# Designing a minibinder against mycothiol acetyltransferase

Target, a bacterial mycothiol acetyltransferase: MAGYTIRLIATHDVAGNQVWIQRAVLRDLPPIARLQRRCFPDGQAYGLVTLLVLYWWPSVEILVARIGERLAGCVVGDVHRSQGRVLNLCVAPEFRRQGIGAALLDAIEQVLPAEQFTLMVEDKNAGAQELYRRFGYLPVSELRHYYGRNRHGILMQKRRSDRTSW

Starting binder, 83 residues: DDEEFYEELKEFLKEMGISEEEGELVVDLLKNGDFGDDFEKEILEEFKKLIKKFKESDDEEEKEKIKKELEKLLENFIEKLIQ

Modelled complex:
């Protein structure tokens, strides 16, 4: 218990549940890896080794969304050459469409010390693209086969001042 | 043997300023971890080689070079991950 309030980024009331957005601690990494596999069955999932590297890497932030003891979602971002990057965002299937992805996105943008943000999203992931557009992200290019054969990436960017209400 | 690696890893983490409690937790996580892809397995094998080299070094200058090699390995890993 003693470390949780120091890590707390935000709280939200989402669909009648109080959602806690917190910085990840080392013990969170195995549950995050399992969540990743559920969210990205086709090769985008971060495993435990990747999460350990990211956890200790300077300028990387790993945030989690919790409802009670349950891990509902995760976001990973960094700052590279003064650009904030949202590297990975996932919400457990049973918690989707309840605003948790928006809460995580808002929190990662708040903690990254950057004025411009970028992310990559699969061209067929309309739900994620809609979320990002609401936050002021706009498509700037397509990278063919970025996620594999016929799975294209859409690079999206925004300035911090372009944020839309969610 | 993986037990030798885990002991070498704990000593390396201690040298890097990681608490004994966190070091033991990292070892527990790796022992029980599910390593699902070849990318992570490949980076882990390179990491193991450098940790062994670090333990076998008696020279502080050589240890510093190995730390820089580890930083480069991890930096390249992250670049490939994000690319």
């Amino acid at each position: 218990m003693a470390g949780y309030t120091i890590r707390l980024i935000a709280t939200h009331d989402v669909a009648g549940n109080q959602v806690w957005i917190q910085r990840a601690v080392l013990r969170d990494l195995p549950p995050i890896a399992r969540l990743q596999r559920r969210c990205f069955p086709d090769g985008q999932a971060y495993g435990l080794v990747t999460l350990l590297v990211l956890y200790w890497w300077p300028s990387v932030e790993i945030l989690v969304a919790r409802i009670g003891e349950r891990l509902a979602g995760c976001v990973v971002g960094d700052v590279h050459r003064s650009q904030g990057r949202v590297l990975n965002l996932c919400v457990a299937p049973e918690f989707r469409r309840q605003g948790i992805g928006a809460a995580l996105l808002d929190a990662i943008e708040q903690v990254l010390p950057a004025e411009q943000f970028t992310l990559m999203v699969e061209d067929k992931n309309a739900g994620a693209q809609e979320l990002y557009r609401r936050f002021g992200y706009l498509p700037v290019s397509e990278l063919r086969h970025y996620y594999g054969r016929n799975r294209h990436g859409i690079l999206m960017q925004k300035r911090r001042s372009d944020r839309t209400s969610w | 043997d993986d037990e030798e690696f885990y002991e070498e890893l704990k000593e390396f983490l201690k040298e890097m300023g990681i608490s004994e409690e966190e070091g033991e937790l990292v070892v527990d996580l790796l022992k029980n971890g599910d390593f699902g892809d070849d990318f992570e397995k490949e980076i882990l094998e390179e990491f193991k080689k450098l940790i062994k080299k670090f333990k076998e070094s008696d020279d502080e200058e050589e240890k510093e070079k190995i730390k820089k090699e580890l930083e480069k390995l991890l930096e390249n890993f992250i670049e490939k991950l994000i690319q």

The site on the target centered on a largely hydrophobic helical surface (L26, P30 and L48 through W56), bordered by loop residues Q44, Y46, G47, W57, Y146 and Y147 and strand residues H80, R85 and L87. The complexes were modeled, and every binding outcome is a prediction drawn from them, not a measurement. Each design was compared with the parent sequence, the best found up to that point.

1. I82P changed a residue in the binder's C-terminal loop that touched target R85 and L87 and made a backbone hydrogen bond to Y146. Predicted binding improved greatly, and this became the parent sequence. Proline lay against target Q44 and Y46, with a backbone hydrogen bond to Y46, while binder Q83 gained target L87 and Y147. The rigid ring probably steered the tail into a better fit.

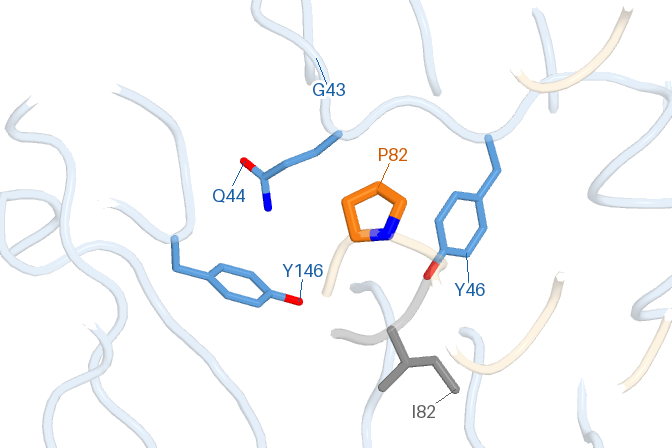
I82P near target Q44, Y46 and Y146, with the old binder overlaid on the new pose (old side chain gray, new orange, target blue). Throughout, dashed lines are the polar contacts of just the one model drawn; some don't hold up in repeat predictions, and the text doesn't count them.

2. L81T replaced the neighboring leucine, which rested on target Y46, T50 and L54. The prediction was a severe impairment, and the model could not place the binder reliably. Threonine, shorter and more polar, probably could not fill this hydrophobic patch.

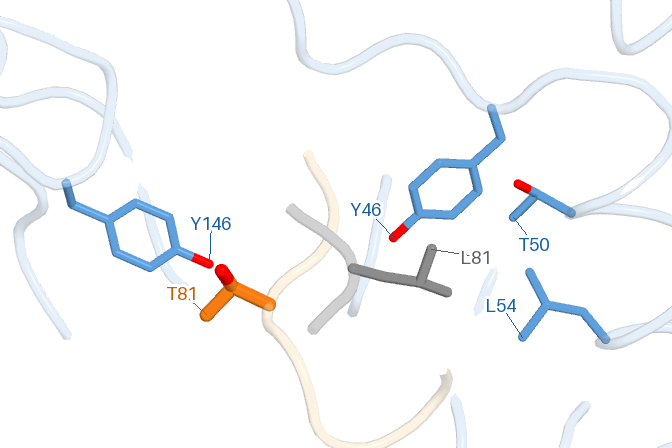
L81T overlaid on the parent's pose, near target Y46, T50 and L54.

3. In I18L/E40Q/F77Y/I78F, loop residue I18 had grazed target W56, E40 in helix 3 had hydrogen-bonded to G47 and T50, and F77 and I78 in helix 4 had together covered T50, V53, L54 and W57. For predicted binding, the set was highly detrimental, and no dependable pose emerged. Losing the carboxylate or crowding helix 4 might each have been responsible.

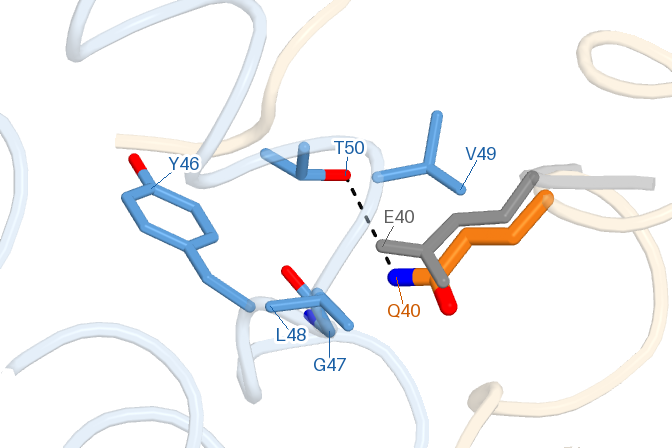
E40Q beside target G47, V49 and T50.

4. L25M/L30E/E75Q/L81I altered residues that touched target L26 and R27, L52, W57, and the Y46 patch, respectively. The mutant was classed as strongly affinity-reducing in the prediction. M25, Q75 and I81 kept their partners, but E30 lost target L52, and binder P82 lost its packing against Q44 and Y46. Putting a charge at a hydrophobic contact was a plausible cause, though branched I81 may also have disturbed the tail.

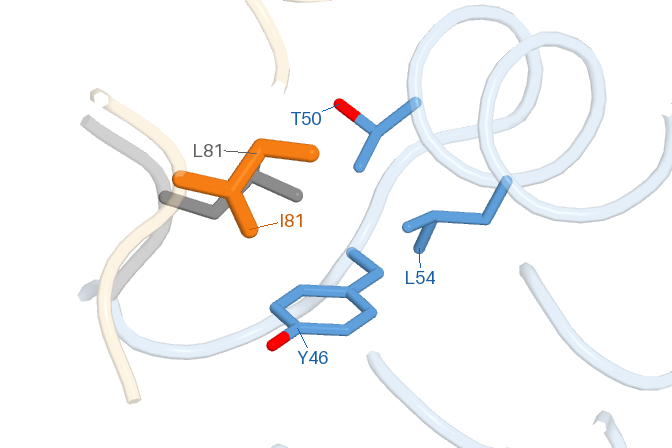
L81I with target Y46, T50 and L54.

5. L13A/L29Q/E40F/E79Y changed L13, against target W56; L29, against L26 and P30; the hydrogen-bonding E40; and E79, just reaching H80. Modeled binding worsened. A13 lost its contact, while Q29 and Y79 found backbone hydrogen bonds. F40 lay on target V49 and V53 but could not reproduce glutamate's hydrogen bonds, a loss the new contacts may not have repaid.

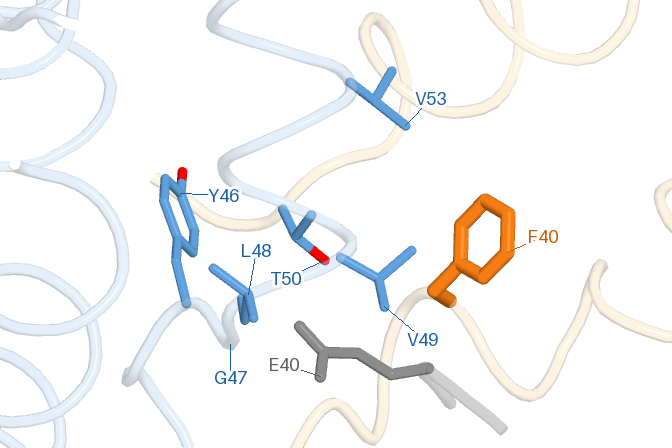
E40F near target G47, V49, T50 and V53.

6. In I18V/V26T/E71M/Q83R, I18 had grazed target W56, V26 had touched L26 and W56, E71 had met W57, and Q83 had contacted L87, Y146 and Y147. The result was a probable improvement, and it became the parent sequence. V18 settled against target W56 and T26 hydrogen-bonded to it. R83 added a hydrogen bond to target T118, despite lying near the like-charged R85, which formed a salt bridge with binder E79. These polar contacts may have helped, but no mutation was tested alone.

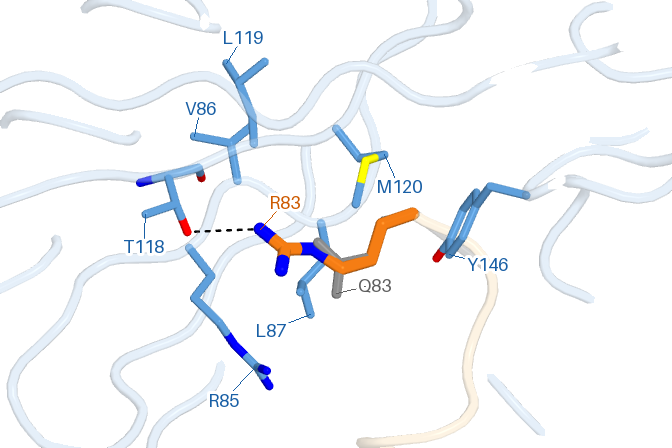
Q83R among target R85, L87, T118 and Y146.

7. F35L/G36D/I43F/K72A changed F35, which lay on target V49; I43, which only brushed it; and two residues without lasting target contacts. The combination was predicted to be beneficial and became the parent sequence. L35 largely withdrew from target V49, while F43 covered V49 and V53 from helix 3. D36 and A72 stayed clear of the target. The ring at 43 may have covered this surface better, although the credit belonged to the set.

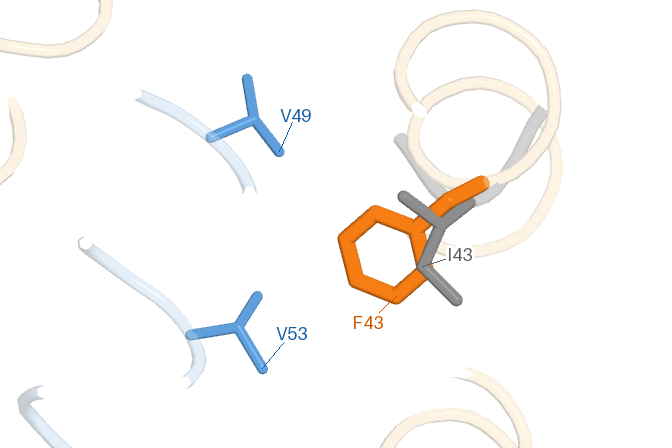
I43F beside target V49 and V53.

8. V18W/E40I/F43Y/L81E replaced the residues at target W56, the G47/T50 hydrogen-bond site, V49 and V53, and the Y46 patch. The predicted class was strongly affinity-reducing. W18 reached more of the target, but I40 made no hydrogen bonds, Y43 lost contact, and E81 retained only Y46. Polar groups at hydrophobic sites, and the reverse at 40, probably contributed.

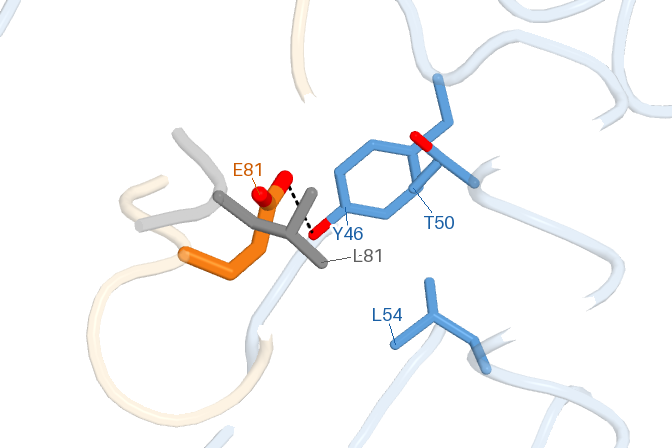
L81E near target Y46, T50 and L54.

9. E22D shortened a helix 2 residue that touched target L26 and W56. Predicted binding held about level, and the parent sequence was kept. Aspartate reached both partners, suggesting that glutamate's extra length mattered little.

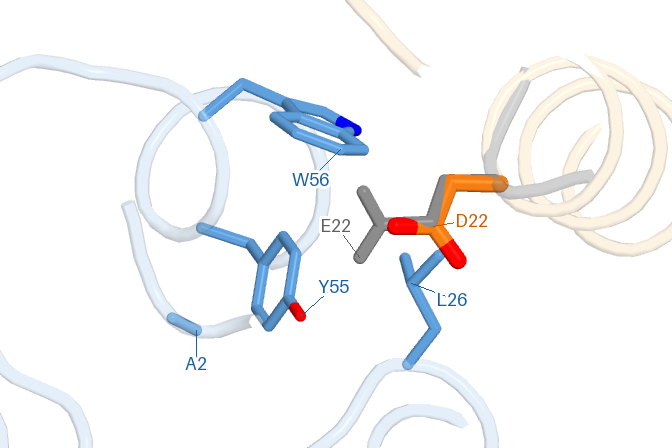
E22D with target L26, Y55 and W56.

10. In L29W/L35F/L74H/E75A, L29 had touched target L26, P30 and L52, L35 had skimmed V49, L74 had covered V53 and W57, and E75 had met W57. The verdict was a probable impairment. All four kept their partners, and W29 added target R27 and L48, but binder T26 and E79 lost their polar links to W56, H80 and R85. The bulky ring may have displaced the binder, or histidine may have suited its hydrophobic site poorly.

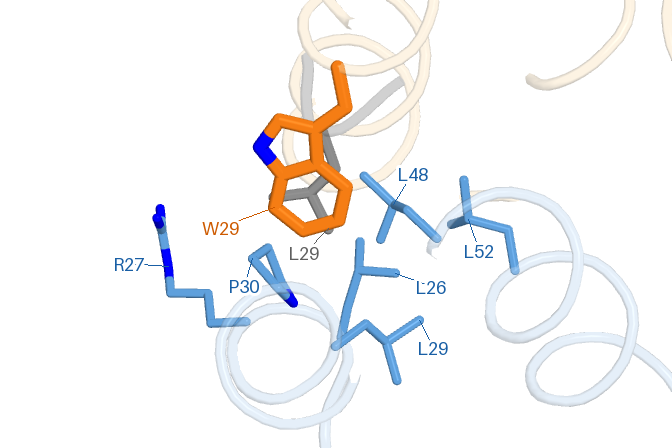
Binder L29W near target L26, R27, P30, L48 and L52.

11. E22Q/L30D/L44H/L74M changed residues lying on target L26 and W56, L52, V49, and V53 and W57, respectively. For modeled binding, this was very detrimental. The binder shifted, and Q22, D30 and H44 all lost hold of the target, although M74 added W56. Replacing two leucines with polar residues probably loosened the hydrophobic interface.

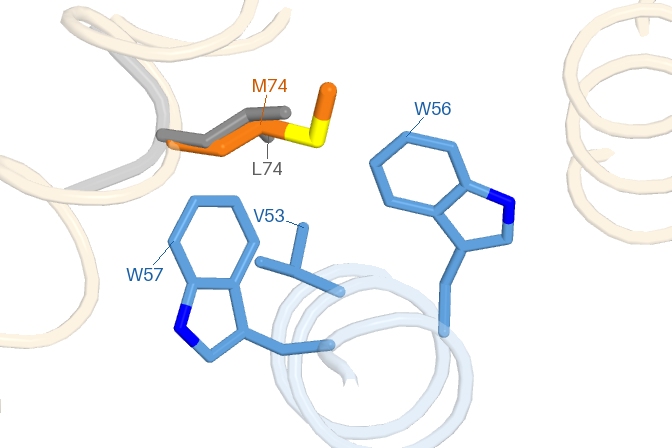
L74M with target V53, W56 and W57.

12. P82I restored the original residue in place of the proline lying against target Q44 and Y46. The reversion was classed as affinity-reducing in the prediction. Isoleucine returned to target R85, L87 and Y146, giving up the Y46 hydrogen bond. This supported the inference from design 1 that proline positioned the tail.

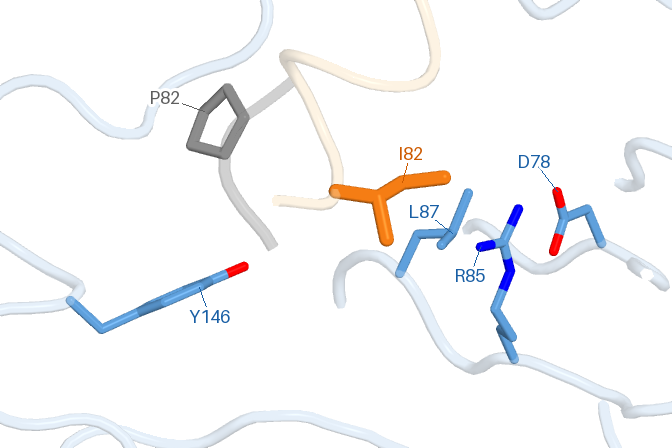
P82I near target R85, L87 and Y146, with the old binder overlaid on the new pose.

13. T26E/L30Y/L81W/R83I replaced the hydrogen-bond partners of target W56 and T118, along with the leucines on L52 and the Y46 patch. Predicted binding worsened sharply, and the binder's placement was too uncertain to read contacts. Oversized rings and lost hydrogen bonds were both possible causes.

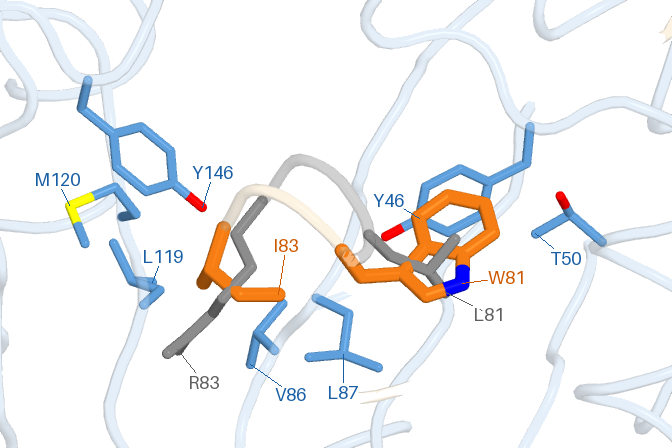
R83I and L81W overlaid on the parent's pose, near target Y46, T50, L87 and Y146.

14. In E22M/G33W/P82L/R83F, E22 had touched target L26 and W56, G33 had scarcely reached L48, and P82 and R83 had held the tail at Y46 and T118. Impairment was the predicted result. W33 spread across target P30, A33, R34, R37 and L48. However, L82 kept the Y46 hydrogen bond without proline's packing there, and F83 lost the bond to T118. The added surface may not have offset a poorer tail fit.

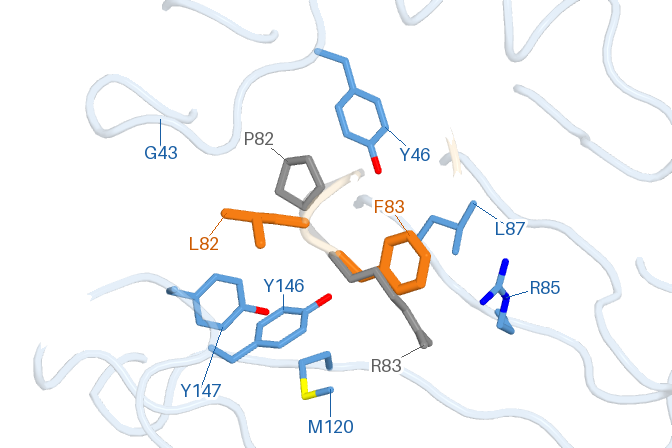
R83F and P82L near target Y46, R85, L87, Y146 and Y147.

15. E22D/L29F/M71G/L74Y combined the mutation from design 9 with changes to L29, on target L26, P30 and L52; M71, at the edge of W57; and L74, on V53 and W57. The set was detrimental to predicted binding. F29 added target L48 and Y74 kept its partners, but binder F43 lost V49 and E79 lost H80 and R85. As in design 10, rings at 29 and 74 may have nudged the binder, and glycine could have destabilized helix 4.

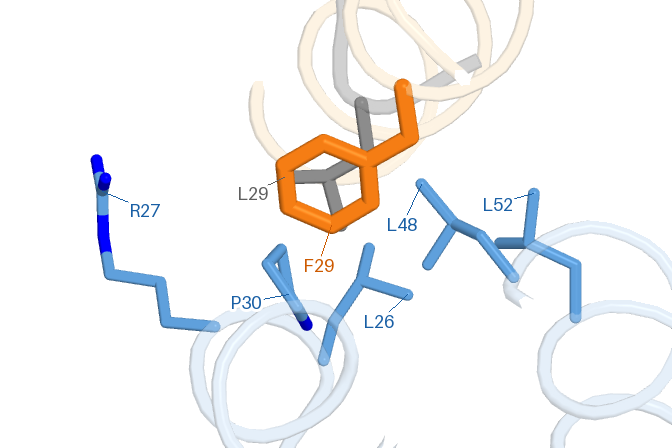
L29F with target L26, P30, L48 and L52.

The best sequence was design 7, which carried I18V/V26T/F35L/G36D/I43F/E71M/K72A/I82P/Q83R and was predicted to bind far better than the start, with a confidently modeled interface: DDEEFYEELKEFLKEMGVSEEEGELTVDLLKNGDLDDDFEKEFLEEFKKLIKKFKESDDEEEKEKIKKELMALLENFIEKLPR

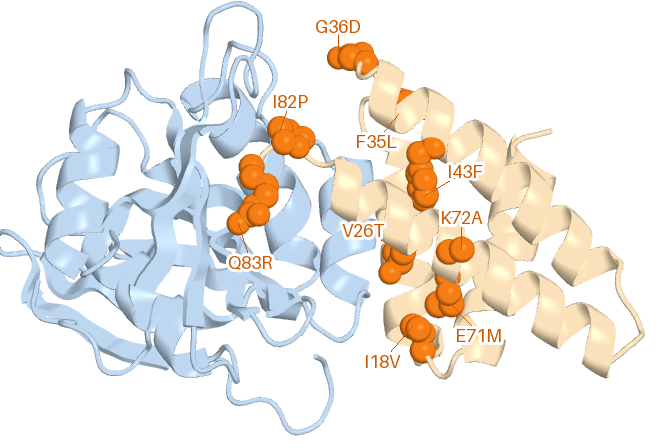
The final complex, with the target pale blue, the binder pale orange and side chains differing from the start as orange spheres.

The predictions favored a hydrophobic face with a few well-placed polar groups. Binder L25, L29 and L30 covered target L26, P30 and L52, while F43, L44, L74, F77 and I78 covered the stretch from V49 to W57. The clearest preferences, each tested alone, lay in the tail: leucine over threonine at 81, against target Y46, T50 and L54, and proline over isoleucine at 82, against Q44 and Y46.

The favored polar groups were binder E40 at target G47 and T50, T26 at W56, E79 at H80 and R85, and R83 at T118, though their support came only from combined mutations. Position 22 accepted either acidic residue. The predictions argued against shortening L81 or replacing P82 and, less directly, against charge at 30 or 81, removing the carboxylate at 40, and rings at 29 and 74. Larger side chains often touched more of this target without improving predicted binding.